The starting design is a 68-residue minibinder that lays two helices against an N-acetyltransferase from Alphaproteobacteria, at a site made mostly of strands and the loops between them. Structures and outcomes here are all computed, so any effect on binding, however reasonable it looks, remains a prediction.

Target sequence: MDVKPELFGQRLGLRLVTPEDAAFIYGLRTDPAYNQHLSRVTGTIEDQRAWIHAYKAREAAGEEYYYIIERRDNGRPCGVVRLYDIEGDCFTWGSWILNADKPPRAALESALLSFCVGFEGLGLQRVVLDVRRANARAIAFYRRFGMSEAGQDTENLYFTLSREDFRKNRDEFMRILQGQAA

Starting design: MPFSDDDDDDDDDEEIRMIAEFNAFMIVRLLRRYLRAVRRNGGPNSPEVRRLRRRLIRLIRHYLALIQ

Modelled complex:
Amino acid sequence: MDVKPELFGQRLGLRLVTPEDAAFIYGLRTDPAYNQHLSRVTGTIEDQRAWIHAYKAREAAGEEYYYIIERRDNGRPCGVVRLYDIEGDCFTWGSWILNADKPPRAALESALLSFCVGFEGLGLQRVVLDVRRANARAIAFYRRFGMSEAGQDTENLYFTLSREDFRKNRDEFMRILQGQAA
Amino acid sequence: MPFSDDDDDDDDDEEIRMIAEFNAFMIVRLLRRYLRAVRRNGGPNSPEVRRLRRRLIRLIRHYLALIQ
């Protein structure tokens, strides 16, 4: 599969993670301001770098795509997001963090760009994600983005979105990001 | 002696069936993720593998409760 590393929106761009991003990623995943609903990270920055090296082999095999979310105005990283468990026509979307350097509408734009990687760049047909029940802010976002709450357990909700449903709302989301009012 | 999934009186049965089917789909995906993590970590006892196992057990328990 051919994935374009230079996907760009109004305020954000995506680029593939490299081992040089280890300190940034480690910092996000270990910072209590951003990690309260994530799987716990243990170890050191060097462990994170080693994980990224192993990931690059999975990326080369088309199995996983891990992105730095960058501001277009100054090139500063402001978040991450990962597409993984690519099996058949389905991918898992997650490990989504935006830090305080994010510009306005960063949640909408980073989700739109990264879902577009899966649905349009990779030609996949369905996304799934899990979210902690306590993460009310993310849950509200997924509902507004048009995802369906399709499954659950005692700790998590499970959301899904088809490519067709993604496309139904894409033009409206693009207009919001461009600042065009109806 | 096949059972029909077409009950003639309960809309909740269809919703429960759909949730259960999606949970089963997610169980398979999570199991595959778990097995890859066991291989990467050289066994079942790393923190990553233990976290995935707990998630898998929770999802299976919820699925079993739905189909009872």
């Amino acid at each position: 599969m051919d994935v374009k590393p230079e996907l760009f929106g109004q305020r954000l761009g995506l680029r593939l993670v490299t081992p040089e991003d280890a300190a940034f990623i480690y910092g996000l995943r270990t910072d209590p301001a951003y990690n309260q609903h994530l799987s716990r990270v243990t170890g050191t920055i060097e462990d994170q770098r080693a994980w990224i090296h192993a990931y690059k082999a999975r990326e080369a095999a088309g199995e996983e795509y891990y992105y730095i979310i960058e501001r277009r105005d100054n090139g500063r990283p402001c978040g991450v997001v990962r597409l993984y468990d690519i099996e058949g026509d389905c991918f898992t979307w997650g490990s989504w963090i935006l830090n305080a350097d994010k510009p306005p509408r960063a949640a909408l734009e980073s989700a739109l760009l990264s879902f577009c990687v899966g649905f349009e760049g990779l030609g996949l047909q369905r996304v799934v994600l899990d979210v902690r029940r306590a993460n009310a802010r993310a849950i509200a976002f997924y509902r507004r983005f048009g995802m369906s709450e399709a499954g659950q357990d005692t700790e998590n909700l499970y959301f899904t979105l088809s490519r067709e449903d993604f496309r139904k709302n894409r033009d409206e989301f693009m207009r919001i990001l461009q600042g065009q009012a109806a | 002696m096949p059972f029909s999934d077409d009950d003639d009186d309960d809309d909740d049965d269809e919703e429960i069936r759909m949730i259960a089917e999606f949970n089963a789909f997610m169980i398979v995906r999570l199991l595959r993720r778990y097995l890859r993590a066991v291989r990467r970590n050289g066994g079942p006892n790393s923190p990553e593998v233990r976290r995935l196992r707990r998630r898998l057990i929770r999802l299976i328990r919820h699925y079993l409760a739905l189909i009872q």

On helix 1 of the binder, F22, F25 and M26 cover a largely nonpolar target patch that includes C90, V128, A150 and Y158, and N23 hydrogen-bonds to the backbone of target Q152. Farther along, R29, R32, R33 and R36 face the acidic target loop bearing D85 and E87, while binder R40 lies near the like charge of target R58. Helix 2 forms salt bridges from R55 to target D130 and from its own R58 to target E155. Its R51, L59 and H62 rest on target S39, Y158 and Q152/D153, respectively. Mutations always refer to the binder, and each variant is compared with the parent, the best design up to that point.

F22Q/R29M/L59H ranks far worse than the parent. No reliable pose is obtained, so only the original contacts can guide an explanation. The F22 ring lies across target V128, A150, G151, Y158 and T160, a surface that a smaller, polar glutamine would probably cover poorly. Methionine retains much of the length of R29 but cannot reproduce its hydrogen bonds to target T92 and the D85 backbone. Histidine also brings polarity to the contact with target Y158. The effects cannot be separated.

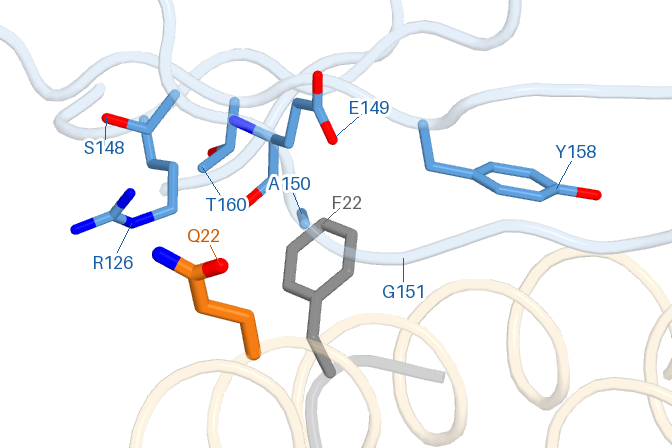
F22Q is shown near target A150, G151, Y158 and T160, with the old side chain in gray, the new one in orange and target residues in blue. Throughout, dashed lines are the polar contacts of just the one model drawn; the text counts only contacts that most of the models share.

R29Q/R36Q/R55P is predicted to be severely damaging, and its placement on the target is uncertain. It removes positive charge from both helices: in the parent, R29 reaches the backbone of target D85, R36 pairs with D85 and E87, and R55 pairs with D130. Glutamine can hydrogen-bond but is shorter and neutral. Proline may additionally distort helix 2, because it has no backbone amide hydrogen to donate.

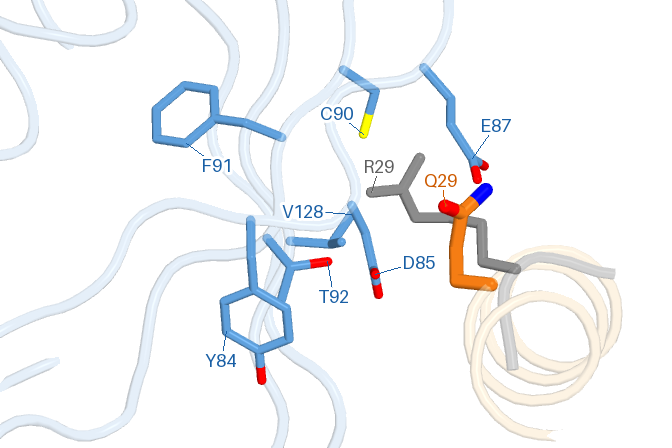
R29Q is shown near target D85, E87, C90 and T92, with the variant laid onto the parent's pose.

R32K/R51N/L59H is predicted to be tolerated, ranking about level with the parent. K32 still lies against target E87 but without the salt bridge, N51 leaves target S39, and H59 takes over the contact with target Y158. The pose shifts, giving R29 and R33 new packing against acidic target residues while loosening F22, M26 and R29 from the strands. Gains and losses may offset each other. The result also suggests that L59H alone does not account for the first variant's decline. The starting design remains the parent.

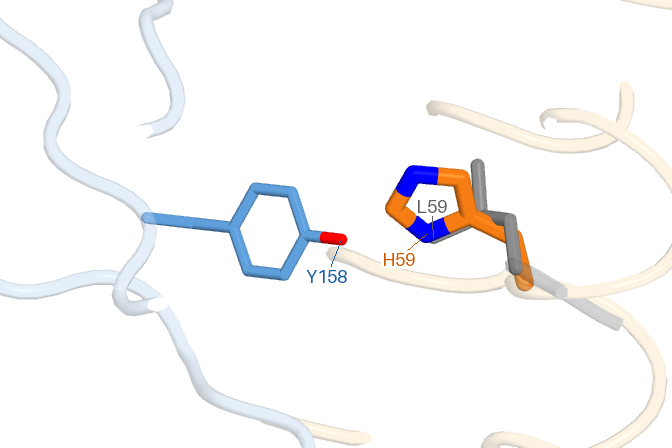
L59H is shown beside target Y158, with the old binder laid onto the new pose.

Predicted affinity is much lower for R29V/R33W/H62R, which cannot be placed with confidence. Valine is too short and nonpolar to replace the hydrogen bonds of R29. Tryptophan might pack on target Y84 as R33 does, but it cannot form the salt bridge to D85. Arginine at 62 replaces a compact ring on target Q152 and D153 with a long, flexible chain. Any of these could contribute.

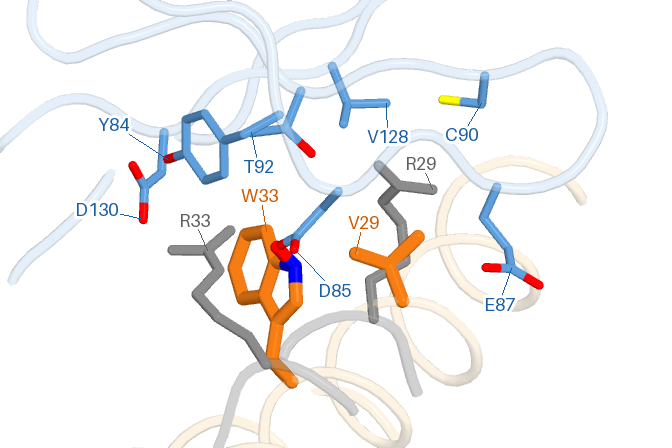
R29V and R33W are shown near target Y84, D85, E87 and T92.

M26L/R29K/H62K is far inferior by the score and likewise lacks a dependable pose. Lysine preserves the charge at 29, but its single amino group may be unable to span target T92 and the D85 backbone as the broad guanidinium group of arginine does. Branched leucine may fit target V128 and Y158 less well than flexible methionine, and position 62 again loses its ring. Conserving charge and hydrophobicity is evidently not enough in this combination.

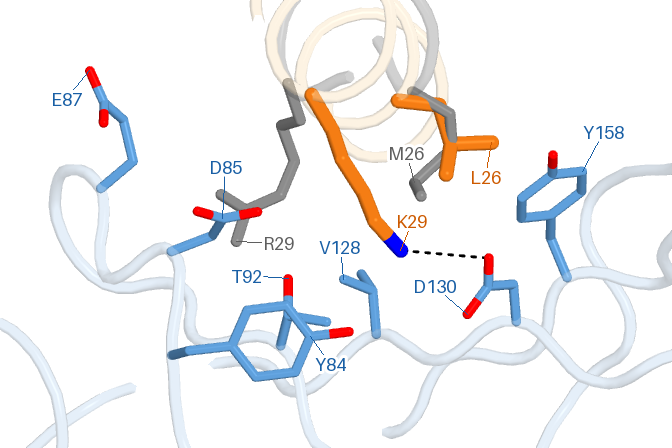
R29K and M26L are shown near target D85, T92, V128 and Y158.

R33T/R51H/L59V is computed to be strongly unfavorable. T33 hydrogen-bonds to target D85 but gives up the salt bridge and the packing on Y84. H51 only grazes target S39, and the shorter V59 scarcely reaches target Y158. Elsewhere, F22 loses target T160, R29 loses V128 and R36 loses its pairing with D85. New salt bridges from binder R40 to target E63 and from R55 to D85 appear not to compensate for the thinner packing.

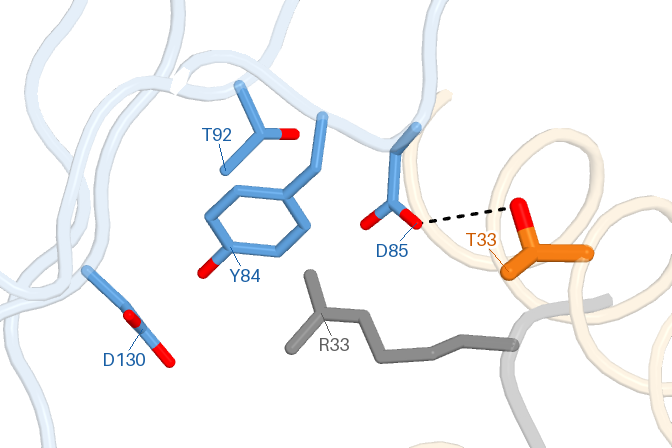
R33T is shown near target Y84, D85, T92 and D130.

M18F/I19V/R33Y ranks much worse, with no well-defined binding mode. M18 and I19 only brush the target around A150 in the parent, so their contacts say little about the result. The clearer chemical loss is at 33, where tyrosine offers a ring and a hydroxyl but no charge for target D85. This is a plausible cause, although the mutation is not tested alone.

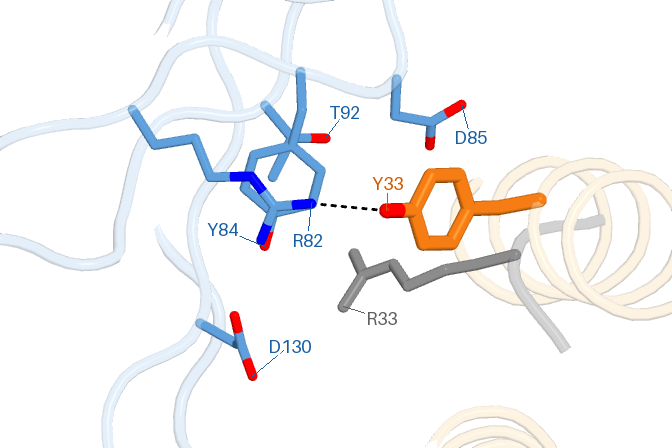
R33Y is shown near target R82, Y84, D85 and D130.

For I19V/R29V/R51K, predicted affinity is far lower and the pose is again unresolved. The mutations at 19 and 51 are conservative and affect light contacts at the margins of the site. R29V is more drastic, removing both the polar tip that bonds to target T92 and D85 and the long stem that lies on C90 and V128. It is the likeliest cause, though I19V has also appeared only in poorly ranked variants.

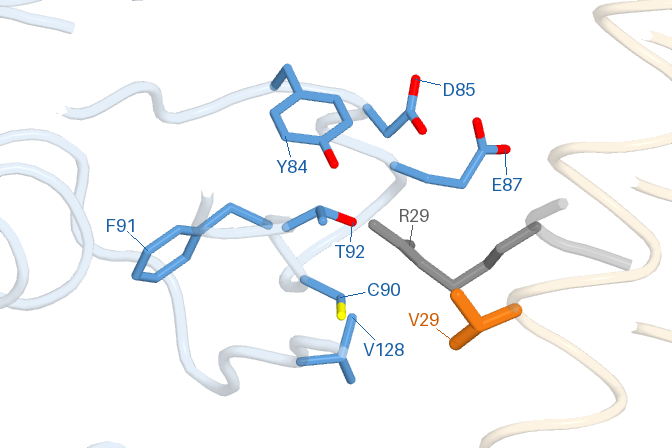
R29V is shown near target D85, C90, T92 and V128.

I19P/N23L/F25L is predicted to be highly damaging. Leucine at 23 has no side-chain group to bond with the backbone of target Q152, and it loses steady contact. L25 leaves target C90 and only skims R126 and V128, while proline at 19 may disturb helix 1. The binder shifts, and its N-terminus picks up contacts with target residues including W51 and Y66. Meanwhile M26 and R29 come away from target V128, which suggests a poorer fit at the center of the site.

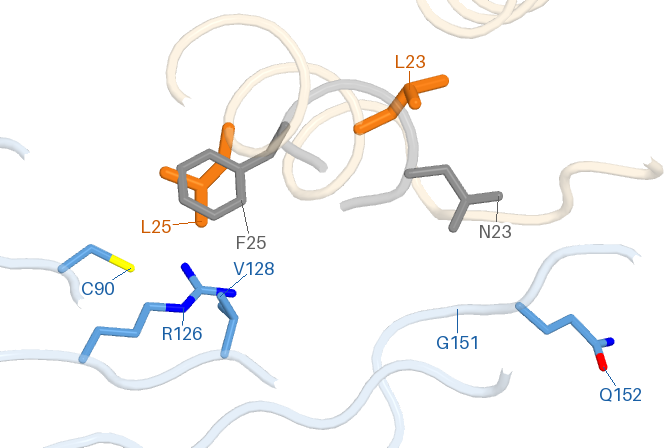
F25L and N23L are shown near target C90, R126, V128 and Q152.

N23D/R36K/R58K is markedly inferior by the score, and no trustworthy complex emerges. Aspartate resembles N23 in shape but lacks its hydrogen-bond donor and adds negative charge beside target Q152 and the acidic D153. The lysines keep their positive charge, yet may not match the reach and geometry of R36 at target D85 and E87, or of binder R58 at target E155.

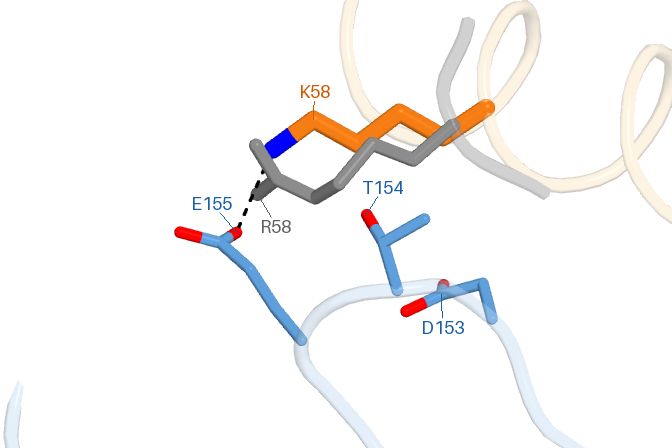
Binder R58K is shown near target D153, T154 and E155.

M26K/R58E/L59Y is computed to be very unfavorable, again without a credible pose. Judging from the parent, K26 would put a charge against target V128 and Y158, where burying it should be costly. E58 would turn the attraction to target E155 into repulsion, with D153 also close by. Tyrosine at 59 may be too large for the space beside target Y158.

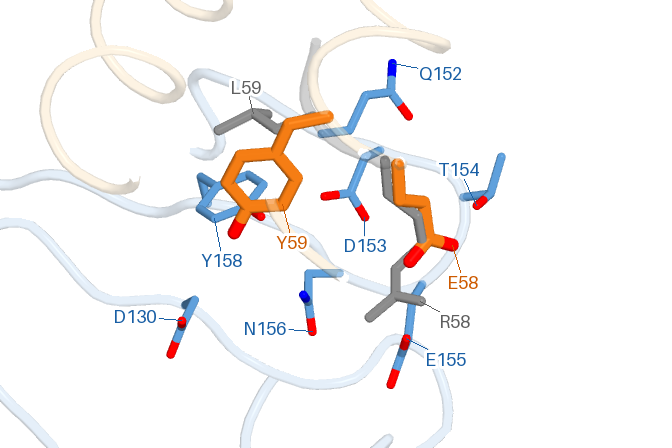
Binder R58E and L59Y are shown near target D153, E155 and Y158, with the variant laid onto the parent's pose.

M1R/I19T/H62F ranks better and becomes the parent. F62 keeps the contacts of histidine with target Q152 and D153 and extends them to T154, so a slightly larger, nonpolar ring may lie more fully along this turn. T19 remains marginal, now also brushing target Q152, and position 1 has no steady contact before or after. The gain comes even though R51 stops packing on target S39. H62F offers the most direct explanation, but it is not isolated from the other mutations.

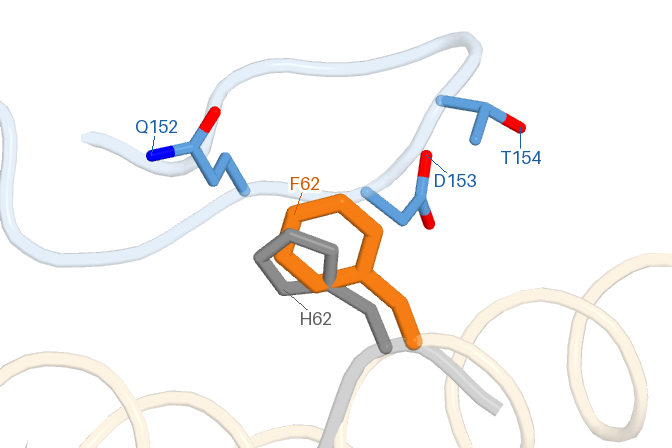
H62F is shown against target Q152, D153 and T154.

T19I/R32A/L66A has lower predicted affinity than the new parent. Alanine at 32 removes the salt bridge to target E87, and a bridge that R29 makes to E87 in this parent disappears too. Since R32K appears in a tolerated variant, keeping a long, positive side chain here may matter more than the particular salt bridge. Restored I19 only grazes target A150. Position 66 has no steady target contact either way, so any effect of L66A is probably indirect.

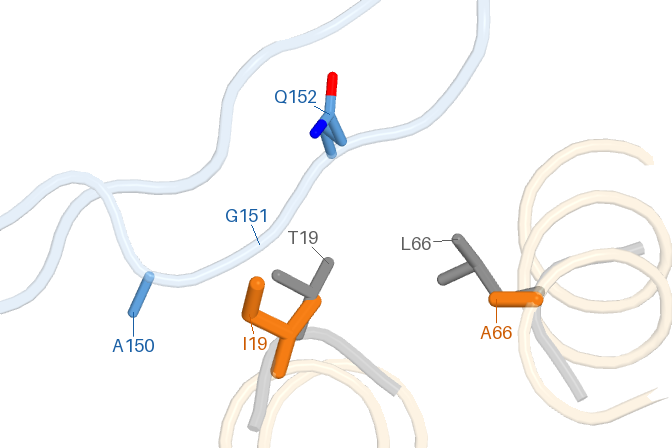
T19I and L66A are shown with target A150, G151 and Q152.

F3L/L59I/I67V is predicted to be advantageous and is carried forward as the parent. I59 packs on target D153 and Y158, just as leucine does in the preceding parent, and positions 3 and 67 make no lasting contact with the target. The contacts therefore do not explain the gain. A subtly better fit of isoleucine is possible, as is an effect within the binder.

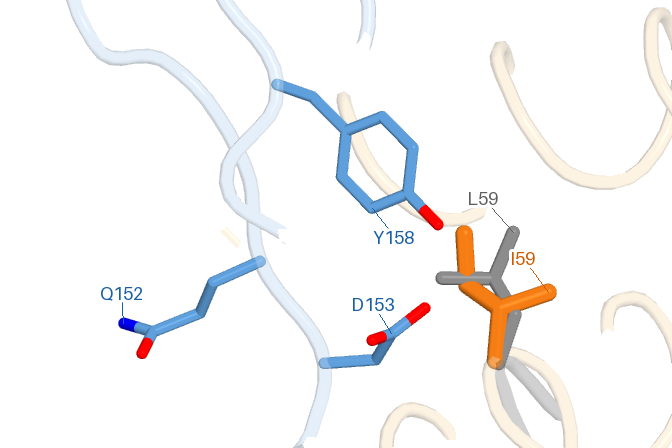
L59I is shown near target Q152, D153 and Y158.

R33K/R36M/F62Y ranks far below this parent. K33 keeps the salt bridge to target D85 but no longer packs on Y84 or D85, and neutral M36 loses both its bridge to D85 and any steady contact. Y62 gains a hydrogen bond to target Q152 while giving up T154. Neither that bond nor the separation of binder R40 from target R58 seems to offset the reduced packing and charge pairing.

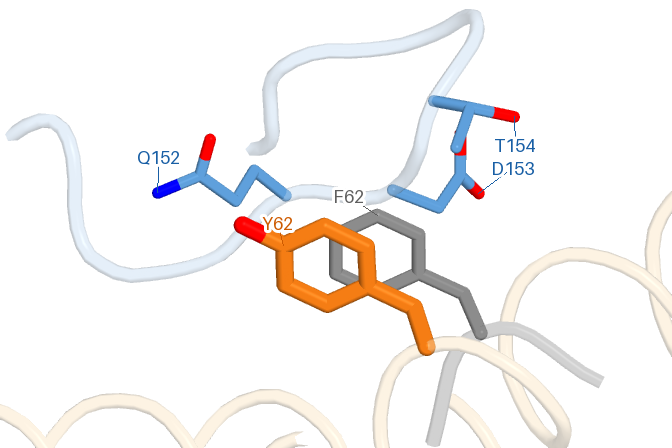
F62Y is shown against target Q152, D153 and T154.

By the score, F22K/P47L/R51N is greatly inferior. K22 retains only target A150 from the surface that phenylalanine covers, leaving V128, Y158 and T160. L47 and N51 have little or no target contact. Elsewhere, binder L30 gains target Y158 and R32 stops packing on E87. Because R51N also occurs in a tolerated variant, loss of the F22 ring is the most likely cause.

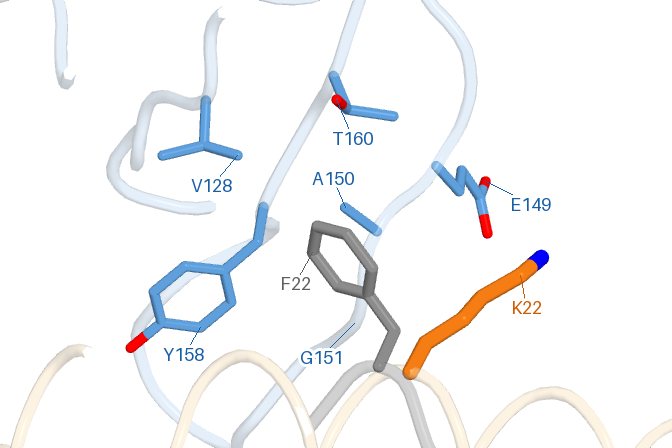
F22K is shown near target V128, A150, Y158 and T160.

The best design overall carries M1R/F3L/I19T/L59I/H62F/I67V. It ranks far better than the starting design, and its interface is predicted with confidence.

Final design: RPLSDDDDDDDDDEEIRMTAEFNAFMIVRLLRRYLRAVRRNGGPNSPEVRRLRRRLIRIIRFYLALVQ

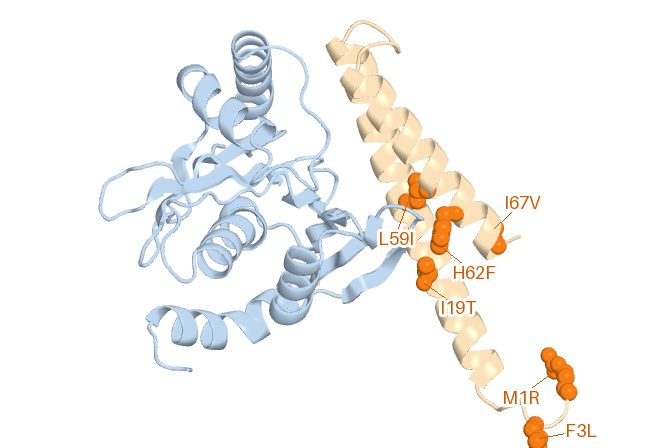
The whole final complex is shown with the target in pale blue, the binder in pale orange and the side chains that differ from the start as orange spheres.

For this target, the predictions favor a nonpolar center flanked by long, positive side chains, with the caveat that every variant changes several positions at once. The center calls for an aromatic ring at binder position 22 over target V128, A150, Y158 and T160, supported by F25, M26 and the hydrogen bond from N23 to the Q152 backbone. Arginine is favored at 29 and 33, where it combines packing with polar bonds around target D85; every variant replacing either ranks far worse, even with lysine. The predictions also favor keeping positive charge at 32, 36, 55 and binder 58, opposite target E87, D85, D130 and E155. On helix 2, the best combination has isoleucine at 59 against target Y158 and phenylalanine at 62 along Q152 to T154, while position 51 appears less constrained. They disfavor polar or charged residues at 22 and 26, acidic residues facing the target's acidic loops, prolines within the contacting helices, and shorter or neutral replacements for the arginines around D85.